The target is the addiction module toxin RelE from a member of the Parcubacteria group, and the binder is a nanobody.

Target sequence: MNMLNVVYYVRSADGISPIKEDLEKIKKDSIKAKIKAAIAHVAERNGRASYVISKNIRGFHFSEIRIKFPRNLYRVLYFIWRDRKLILLHMFVKQEGEETPVKELSAAEKRYADFISHANSY

Starting nanobody sequence: QVQLQESGGGLVQPGGSLRLSCTASESLLRLYSMGWYRQISGKERELVARISIYFDFTDYSDSVKGRFTITRDNTKNTVYLQMNSLKRGDTAVYYCNARVFIGWDVSEIWGQGTQVTVSS

Predicted structure:
């Protein structure tokens, strides 16, 4: 099976993964399953899924996976590490018609920088 | 544990058609993809077709594009491979494959295989 290894970002300060905690708080199993399936699909395509589900974010070191539901859009921010790992940084949900909050991109960028500071522990 | 049951193999003449079925013991909504691989005698197992359970993504090897179609029926926990315009080179054992989550990890489940023989 040729796919990227999916890995959660963890904070250098305490070893806790905020994105893993956010994912586990999702109560509806069908939502979790679709998000997992989207992540797996991107991992199977070495981070190069169609623009419908995944695209690069201009100006950042990470990309997004988009998981559409009737009224919500889940976005999972990730990057590829050394062509072997798909690092999950941040997840957020937006309602239909909402603009992407700059704070979500800033949070993911801080997590990316923290990852780089302790990448050997991955 | 998910188990896979294949059916639909057999003997067919060149130019003929067969339809393979693969039924999962659990709802397809707990899997993220299913597909078929084949092993031609003397060769390694190779992808034939794969379908996403939650999206409209399919993947085909170049050698079967335009001739084979993979579909799913979530109400029957079943994935089908329609094989048209069969050639002698399609003779192989066809294995159903499922990719499933165990927690957040990915695992593969394989069927027992079904023989497809294209011969006059």

Residues are numbered sequentially along each chain as shown. Every structure and every verdict below was computed by a structure prediction model; nothing was measured in an assay.

The first step was a replacement in CDR1, the first of the nanobody's three binding loops: Y32F. In the starting design, Y32 lay against A37, A40 and E44 on the target's helices, and also hydrogen-bonded to E44. By the model, the variant was much more likely to bind, so F32 was carried into the working design. F32 still covered A37 and A40 but gave up its contacts with E44. The neighboring binder residue S33 now hydrogen-bonded to E44 instead, while D105 in CDR3 formed a salt bridge with the target's K20. A few contacts made by Y54, F57 and F101 were lost. A likely reason for the gain is that a plain aromatic ring suits the greasy alanine surface better than one carrying a polar hydroxyl.

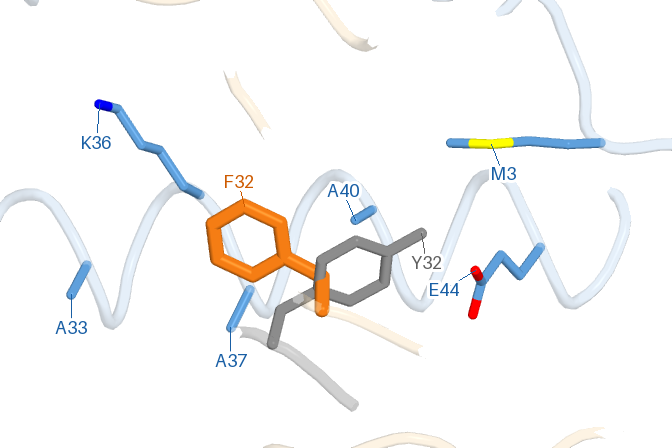
Close-up of Y32F, with the old side chain in gray, the new one in orange and target residues, including A37, A40 and E44, in blue. The close-ups each come from a single predicted structure, whose polar contacts are dashed; the text goes by what most predictions agree on, which may be fewer bonds.

The second step moved to CDR3 with F101L. F101 rested on K36 and A40, two neighbors on a target helix. The replacement underperformed the working design in silico by a wide margin, and F101 stayed. L101 touched the same two target residues, so the loss does not show at the position itself. It shows nearby: S33 no longer hydrogen-bonded to E44, and R99 lost its contact with M3, although a few new contacts appeared elsewhere. Leucine is smaller than phenylalanine and has no aromatic ring, which may be why it held this part of the interface less well.

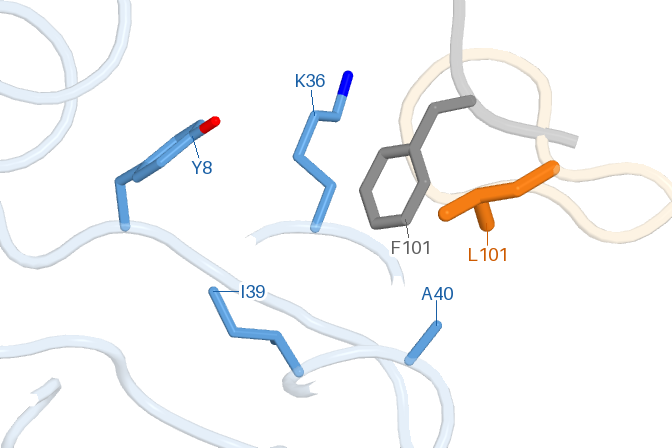
Close-up of F101L, with target residues Y8, K36, I39 and A40.

The third step paired two CDR1 replacements, F32Y and S33R. In the working design, F32 covered A37 and A40, while S33 hydrogen-bonded to E44. The predicted effect was strongly negative, and the pair was dropped. Neither new side chain settled into a confident position. Arginine could in principle pair with the acidic E44, but the model showed no such contact. Y32 had already looked much weaker than F32 in the first step, so the tyrosine probably accounted for some of the loss; how much the arginine added cannot be told from the pair.

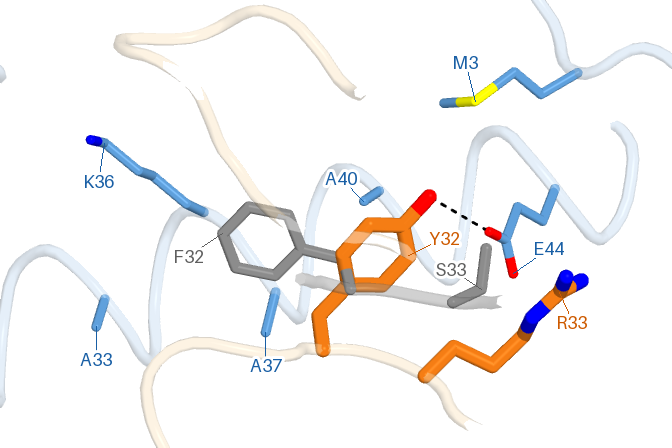
Close-up of F32Y and S33R, with target residues including A37, A40 and E44.

The fourth step was Y54T in CDR2. Y54 sat against A37, on the same target helix that F32 covered. The variant was less likely to bind, by the model, and the tyrosine stayed. T54 still reached A37, so the listed contacts do not explain the drop. Threonine is smaller and lacks a ring, and it may simply have covered the alanine less fully.

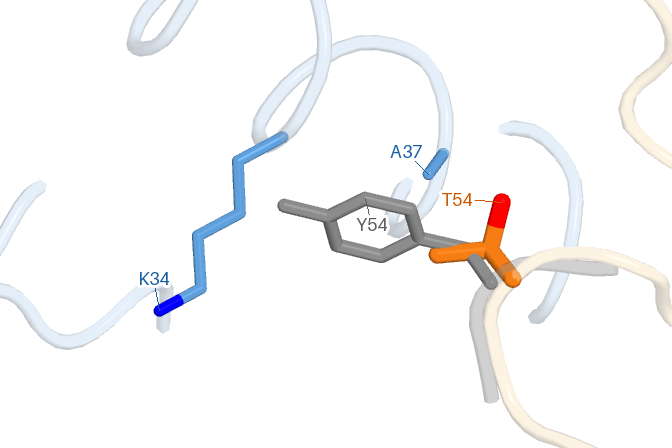
Close-up of Y54T, with target residues K34 and A37.

The fifth step returned to CDR1 with F32D, which put an acid where the phenylalanine had lain on A37 and A40. It fell far short of the working design in the predictions, so F32 remained. D32 only grazed the two alanines, and S33 lost its hydrogen bond to E44. Some CDR2 and CDR3 side chains picked up new contacts, evidently without making up the difference. A charged side chain gains little from a greasy surface, and the acidic E44 close by would be expected to repel it.

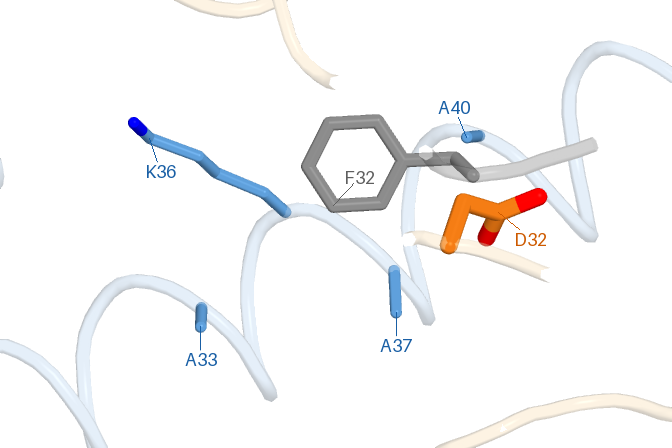
Close-up of F32D, with target residues A33, K36, A37 and A40.

The sixth step joined F55Y in CDR2 to W104Y in CDR3. F55 packed against A37, A38, H41 and I53. W104 lay over Y8, L23, K32, I35 and K36, and its backbone hydrogen-bonded to Y8. Together the replacements made binding much less likely, by the model, and neither was adopted. Y55 gained a hydrogen bond to the backbone of K34 but lost H41. Y104 gained K20 and a hydrogen bond to E24, yet it lost K32, I35 and the backbone bond to Y8. The salt bridge between D105 and K20 disappeared as well. The new polar contacts did not appear to repay what was lost, but the pair alone cannot say which tyrosine did more harm.

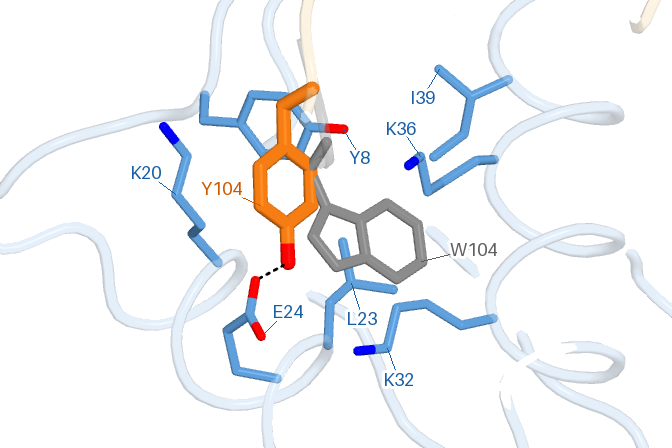
Close-up of W104Y from the pair with F55Y, with target residues including Y8, L23, E24 and K36.

The seventh step was S33A, a very small change in CDR1. It removed the hydroxyl from a side chain whose one listed contact was the hydrogen bond to E44. In silico, the variant underperformed by a large margin, and the serine stayed. A33 took up no confident position against the target. Alanine's side chain cannot hydrogen-bond, so the likeliest reason is the loss of that link to E44.

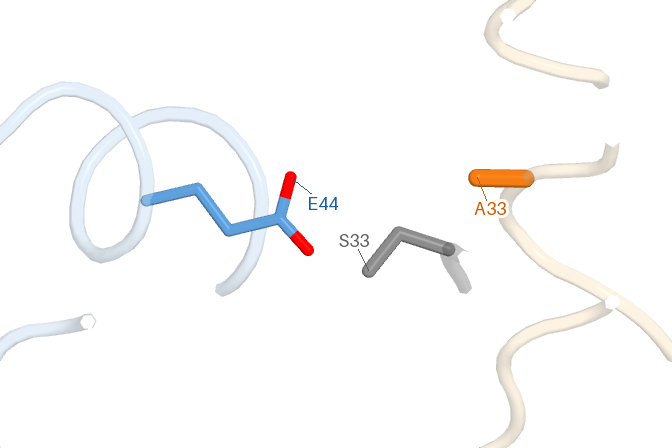
Close-up of S33A, with target residue E44.

The eighth step tried W104Y by itself. The tryptophan it replaced was the broadest contact in CDR3, spanning Y8, L23, K32, I35 and K36. The predicted effect was negative, plainly so but less severe than for the earlier pair, and W104 was retained. Y104 kept Y8 and L23 and added K20 and E24, but it lost K32, I35, K36 and the backbone hydrogen bond to Y8. The salt bridge from D105 to K20 went too. Tyrosine is aromatic but smaller than tryptophan, which probably left part of this surface uncovered.

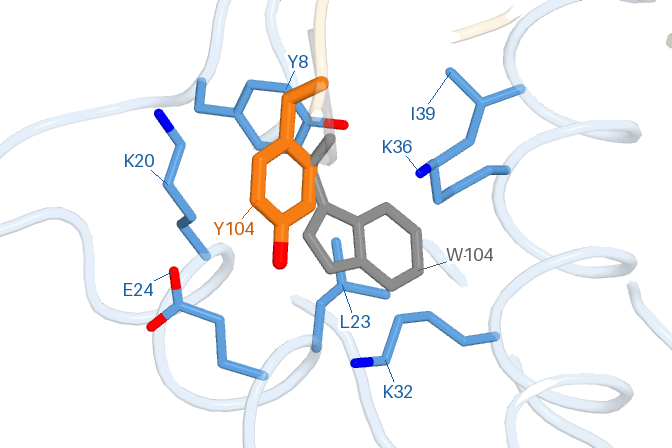
Close-up of W104Y alone, with target residues including Y8, L23, K32 and K36.

The ninth step put a small polar residue at the same CDR3 position: W104N. At stake were the same broad packing and the backbone bond to Y8. By the model, this variant was much less likely to bind, and the tryptophan stayed. N104 had no confident placement on the target at all. Asparagine has neither the size nor the greasy surface to stand in for tryptophan, a plausible reason for so large a drop.

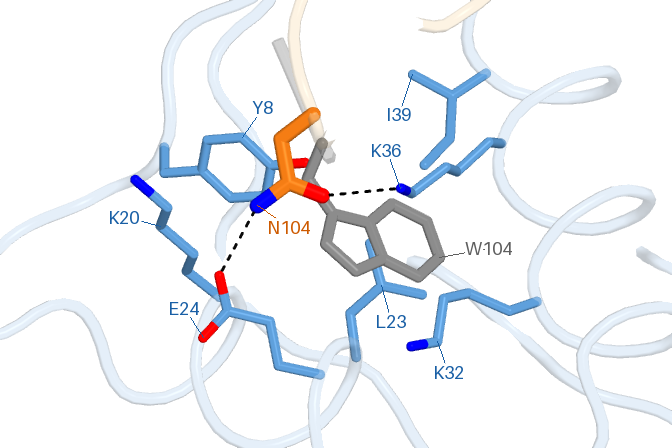
Close-up of W104N, with target residues including Y8, L23, K32 and K36.

The tenth step combined D59V, at the edge of CDR2, with F101L in CDR3. D59 only brushed M1 and R45, while F101 sat on K36 and A40. The combination did far worse than the working design in the predictions and was set aside. V59 had no steady contact with the target, and L101 again touched K36 and A40. Two links to E44 vanished: the hydrogen bond from S33 and the salt bridge from R50. Since F101L alone had already brought a large loss, it could account for this one, and the effect of D59V remains unknown.

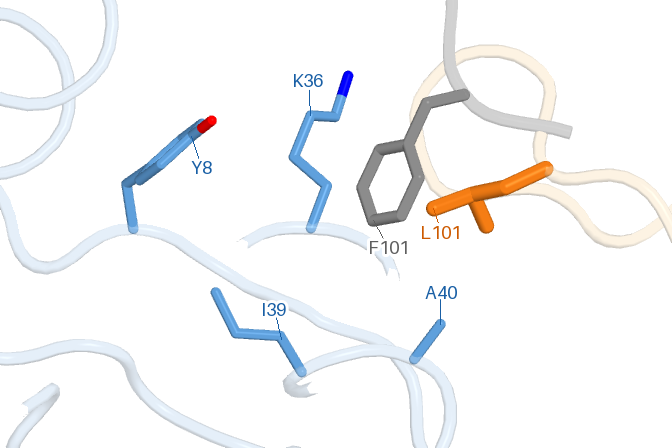
Close-up of F101L from the pair with D59V, with target residues Y8, K36, I39 and A40.

The eleventh step was D105H, next to the tryptophan in CDR3. D105 formed a salt bridge with K20 on a target helix. The outcome was a plain loss in predicted binding, so the aspartate stayed. H105 made no steady contact with the target. Histidine carries no negative charge to pair with a lysine, which fits the loss.

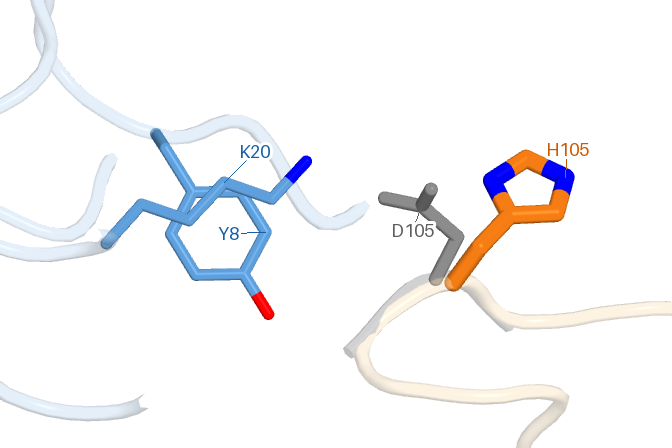
Close-up of D105H, with target residues Y8 and K20.

The twelfth step, F101R, placed a long, positively charged side chain where F101 had packed on K36 and A40. Its predicted effect was strongly negative, and the phenylalanine was kept. R101 found no confident position. K36 is also positively charged, so repulsion is a reasonable explanation, along with the loss of the aromatic ring.

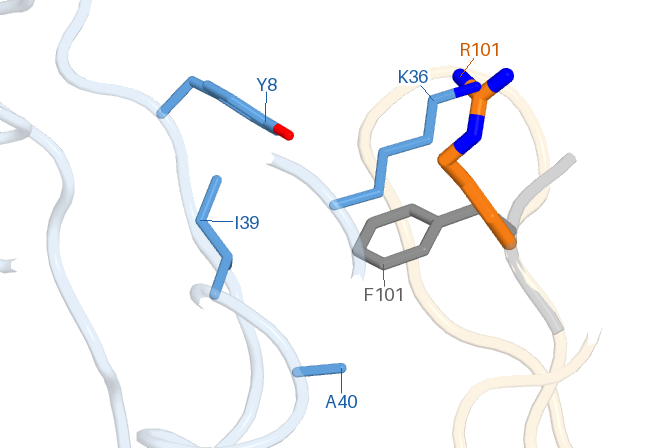
Close-up of F101R laid onto the earlier design's pose, with target residues Y8, K36, I39 and A40.

The thirteenth step made two replacements in CDR2, D56P and F57S. D56 had no steady contact with the target, and F57 packed on H41. The double variant outperformed the working design in silico, and both changes were carried forward. The contacts do not explain the gain: P56 still touched nothing steadily, and S57 merely skimmed H41 and R45. Proline is stiffer than aspartate and may have steadied the loop, but the two changes were never separated, so neither can be given the credit.

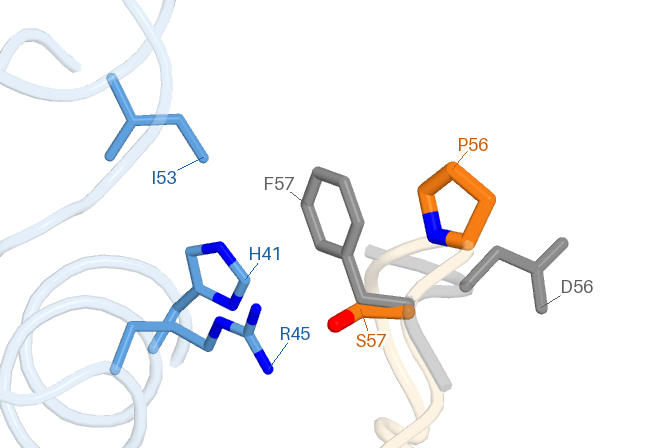
Close-up of D56P and F57S, with target residues H41, R45 and I53.

The fourteenth step was V106F, toward the end of CDR3. V106 packed on M3 and V6, two greasy target residues. The larger side chain made binding less likely, by the model, and the valine remained. F106 kept both contacts and added I39 and A40, so a count of neighbors would have suggested the opposite. Perhaps the extra bulk strained its surroundings, but the contacts do not show it.

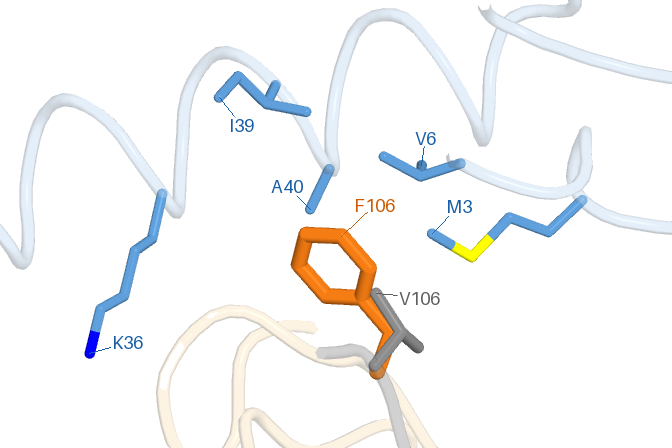
Close-up of V106F, with target residues M3, V6, K36, I39 and A40.

The fifteenth step was R99N in CDR3. R99 packed on M3 and formed a salt bridge with E44. The variant ranked far below the working design in the predictions, and the arginine stayed. N99 still reached M3 but no longer paired with E44, and F101 lost its contact with A40. A new hydrogen bond from the binder's Y37 to the target's N2 did not make up for this. Asparagine is uncharged, so losing the salt bridge is the likely cause.

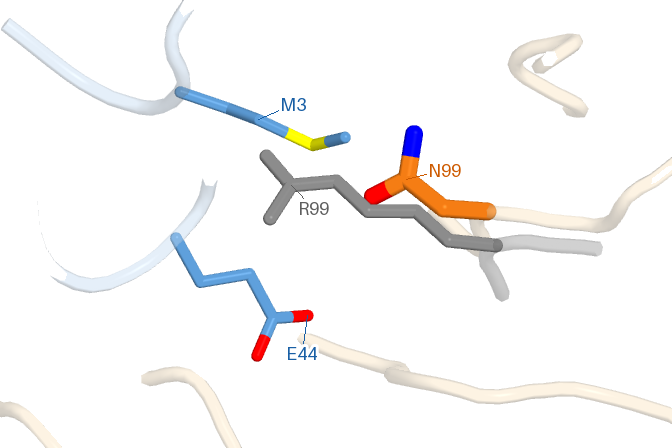
Close-up of R99N, with target residues M3 and E44.

The sixteenth step replaced two aromatic residues with aliphatic ones, F32L in CDR1 and F55I in CDR2. By now F32 packed on M3, A40 and E44, and F55 on A37, H41 and I53. The pair was much less likely to bind, by the model, and both phenylalanines were kept. L32 held only A40, while I55 touched H41 and Y51. The salt bridge between R50 and E44 was also lost. Greasiness alone seems not to have been enough here without the broad, flat rings, though the pair cannot show which position mattered more.

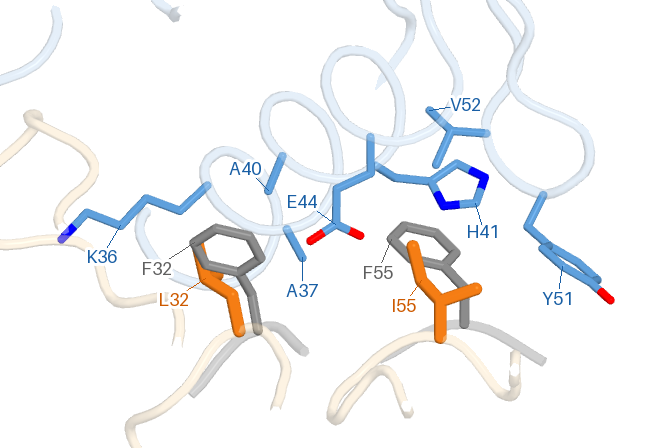
Close-up of F32L and F55I, with target residues including A37, A40, H41 and Y51.

The seventeenth step coupled R50N in CDR2 with W104V in CDR3. R50 formed a salt bridge with E44, and W104 provided its broad packing and the backbone bond to Y8. The predicted effect was strongly negative, and the working design was unchanged. Neither N50 nor V104 took up a confident position. One replacement removed a charge and the other a large ring, and either could plausibly do damage, but the pair does not divide the blame.

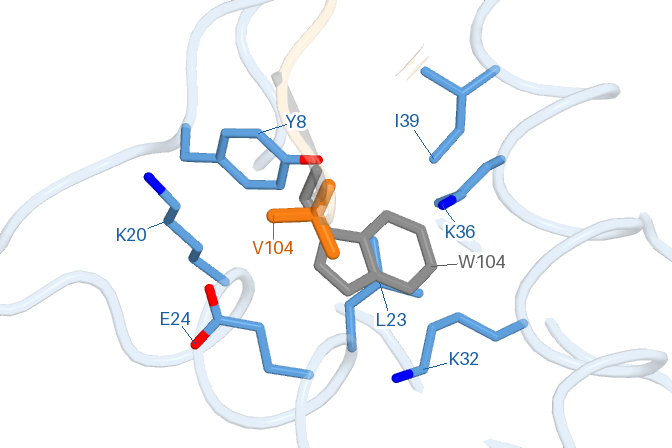
Close-up of W104V from the pair with R50N, with target residues including Y8, L23, K32 and K36.

The eighteenth step was Y54H in CDR2, where Y54 rested on A37. The predicted effect was positive, and H54 entered the working design. H54 rested on A37 just as the tyrosine had, so the contacts offer no clear reason. Histidine does keep an aromatic ring, which threonine lacked at this position, and it is smaller and more polar than tyrosine.

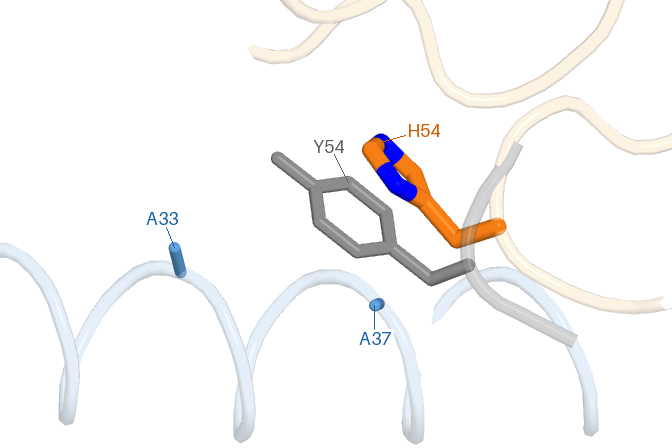
Close-up of Y54H, with target residues A33 and A37.

That variant was the best design overall. It carries four changes from the start, Y32F, Y54H, D56P and F57S, and its predicted binding is far better than that of the starting nanobody.

Best design sequence: QVQLQESGGGLVQPGGSLRLSCTASESLLRLFSMGWYRQISGKERELVARISIHFPSTDYSDSVKGRFTITRDNTKNTVYLQMNSLKRGDTAVYYCNARVFIGWDVSEIWGQGTQVTVSS

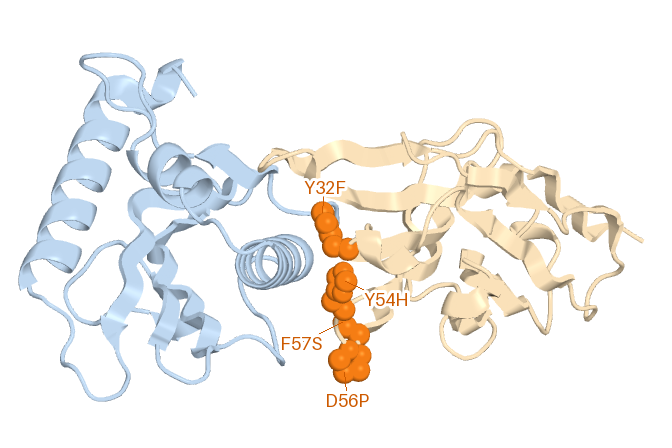
The whole final complex, with the target in pale blue, the binder in pale orange and the side chains that differ from the start shown as orange spheres.

The predictions favor a binder that lays aromatic rings on the greasy parts of this target and ties itself down at a few charged points. Binder position 32 wants a phenylalanine over A40 and its neighbors; tyrosine and aspartate both looked much worse, and leucine did too, though only alongside another change. Position 101 also wants phenylalanine, against K36 and A40, where leucine lost ground and arginine found no place. Position 104 wants tryptophan, whose reach from Y8 and L23 to K36 not even tyrosine matched.

The target's E44 is the main polar anchor. S33 should keep its hydroxyl and R99 its positive charge, since losing either was costly in the model. R50 appears to help in the same way, but it was changed only together with W104. Across the interface, D105 should stay negative to pair with K20.

Elsewhere the lessons are looser. Position 54 favored histidine over tyrosine, and tyrosine over threonine. Position 55 is best left as phenylalanine for now, although it was never tested alone. Proline at 56 and serine at 57 helped as a pair. Valine at 106 looked better than phenylalanine, even though the larger residue touched more of the target. What to avoid, then, is trimming the central rings, placing an acid near E44 or a positive charge beside K36, and assuming that more contacts must mean a better predicted binder.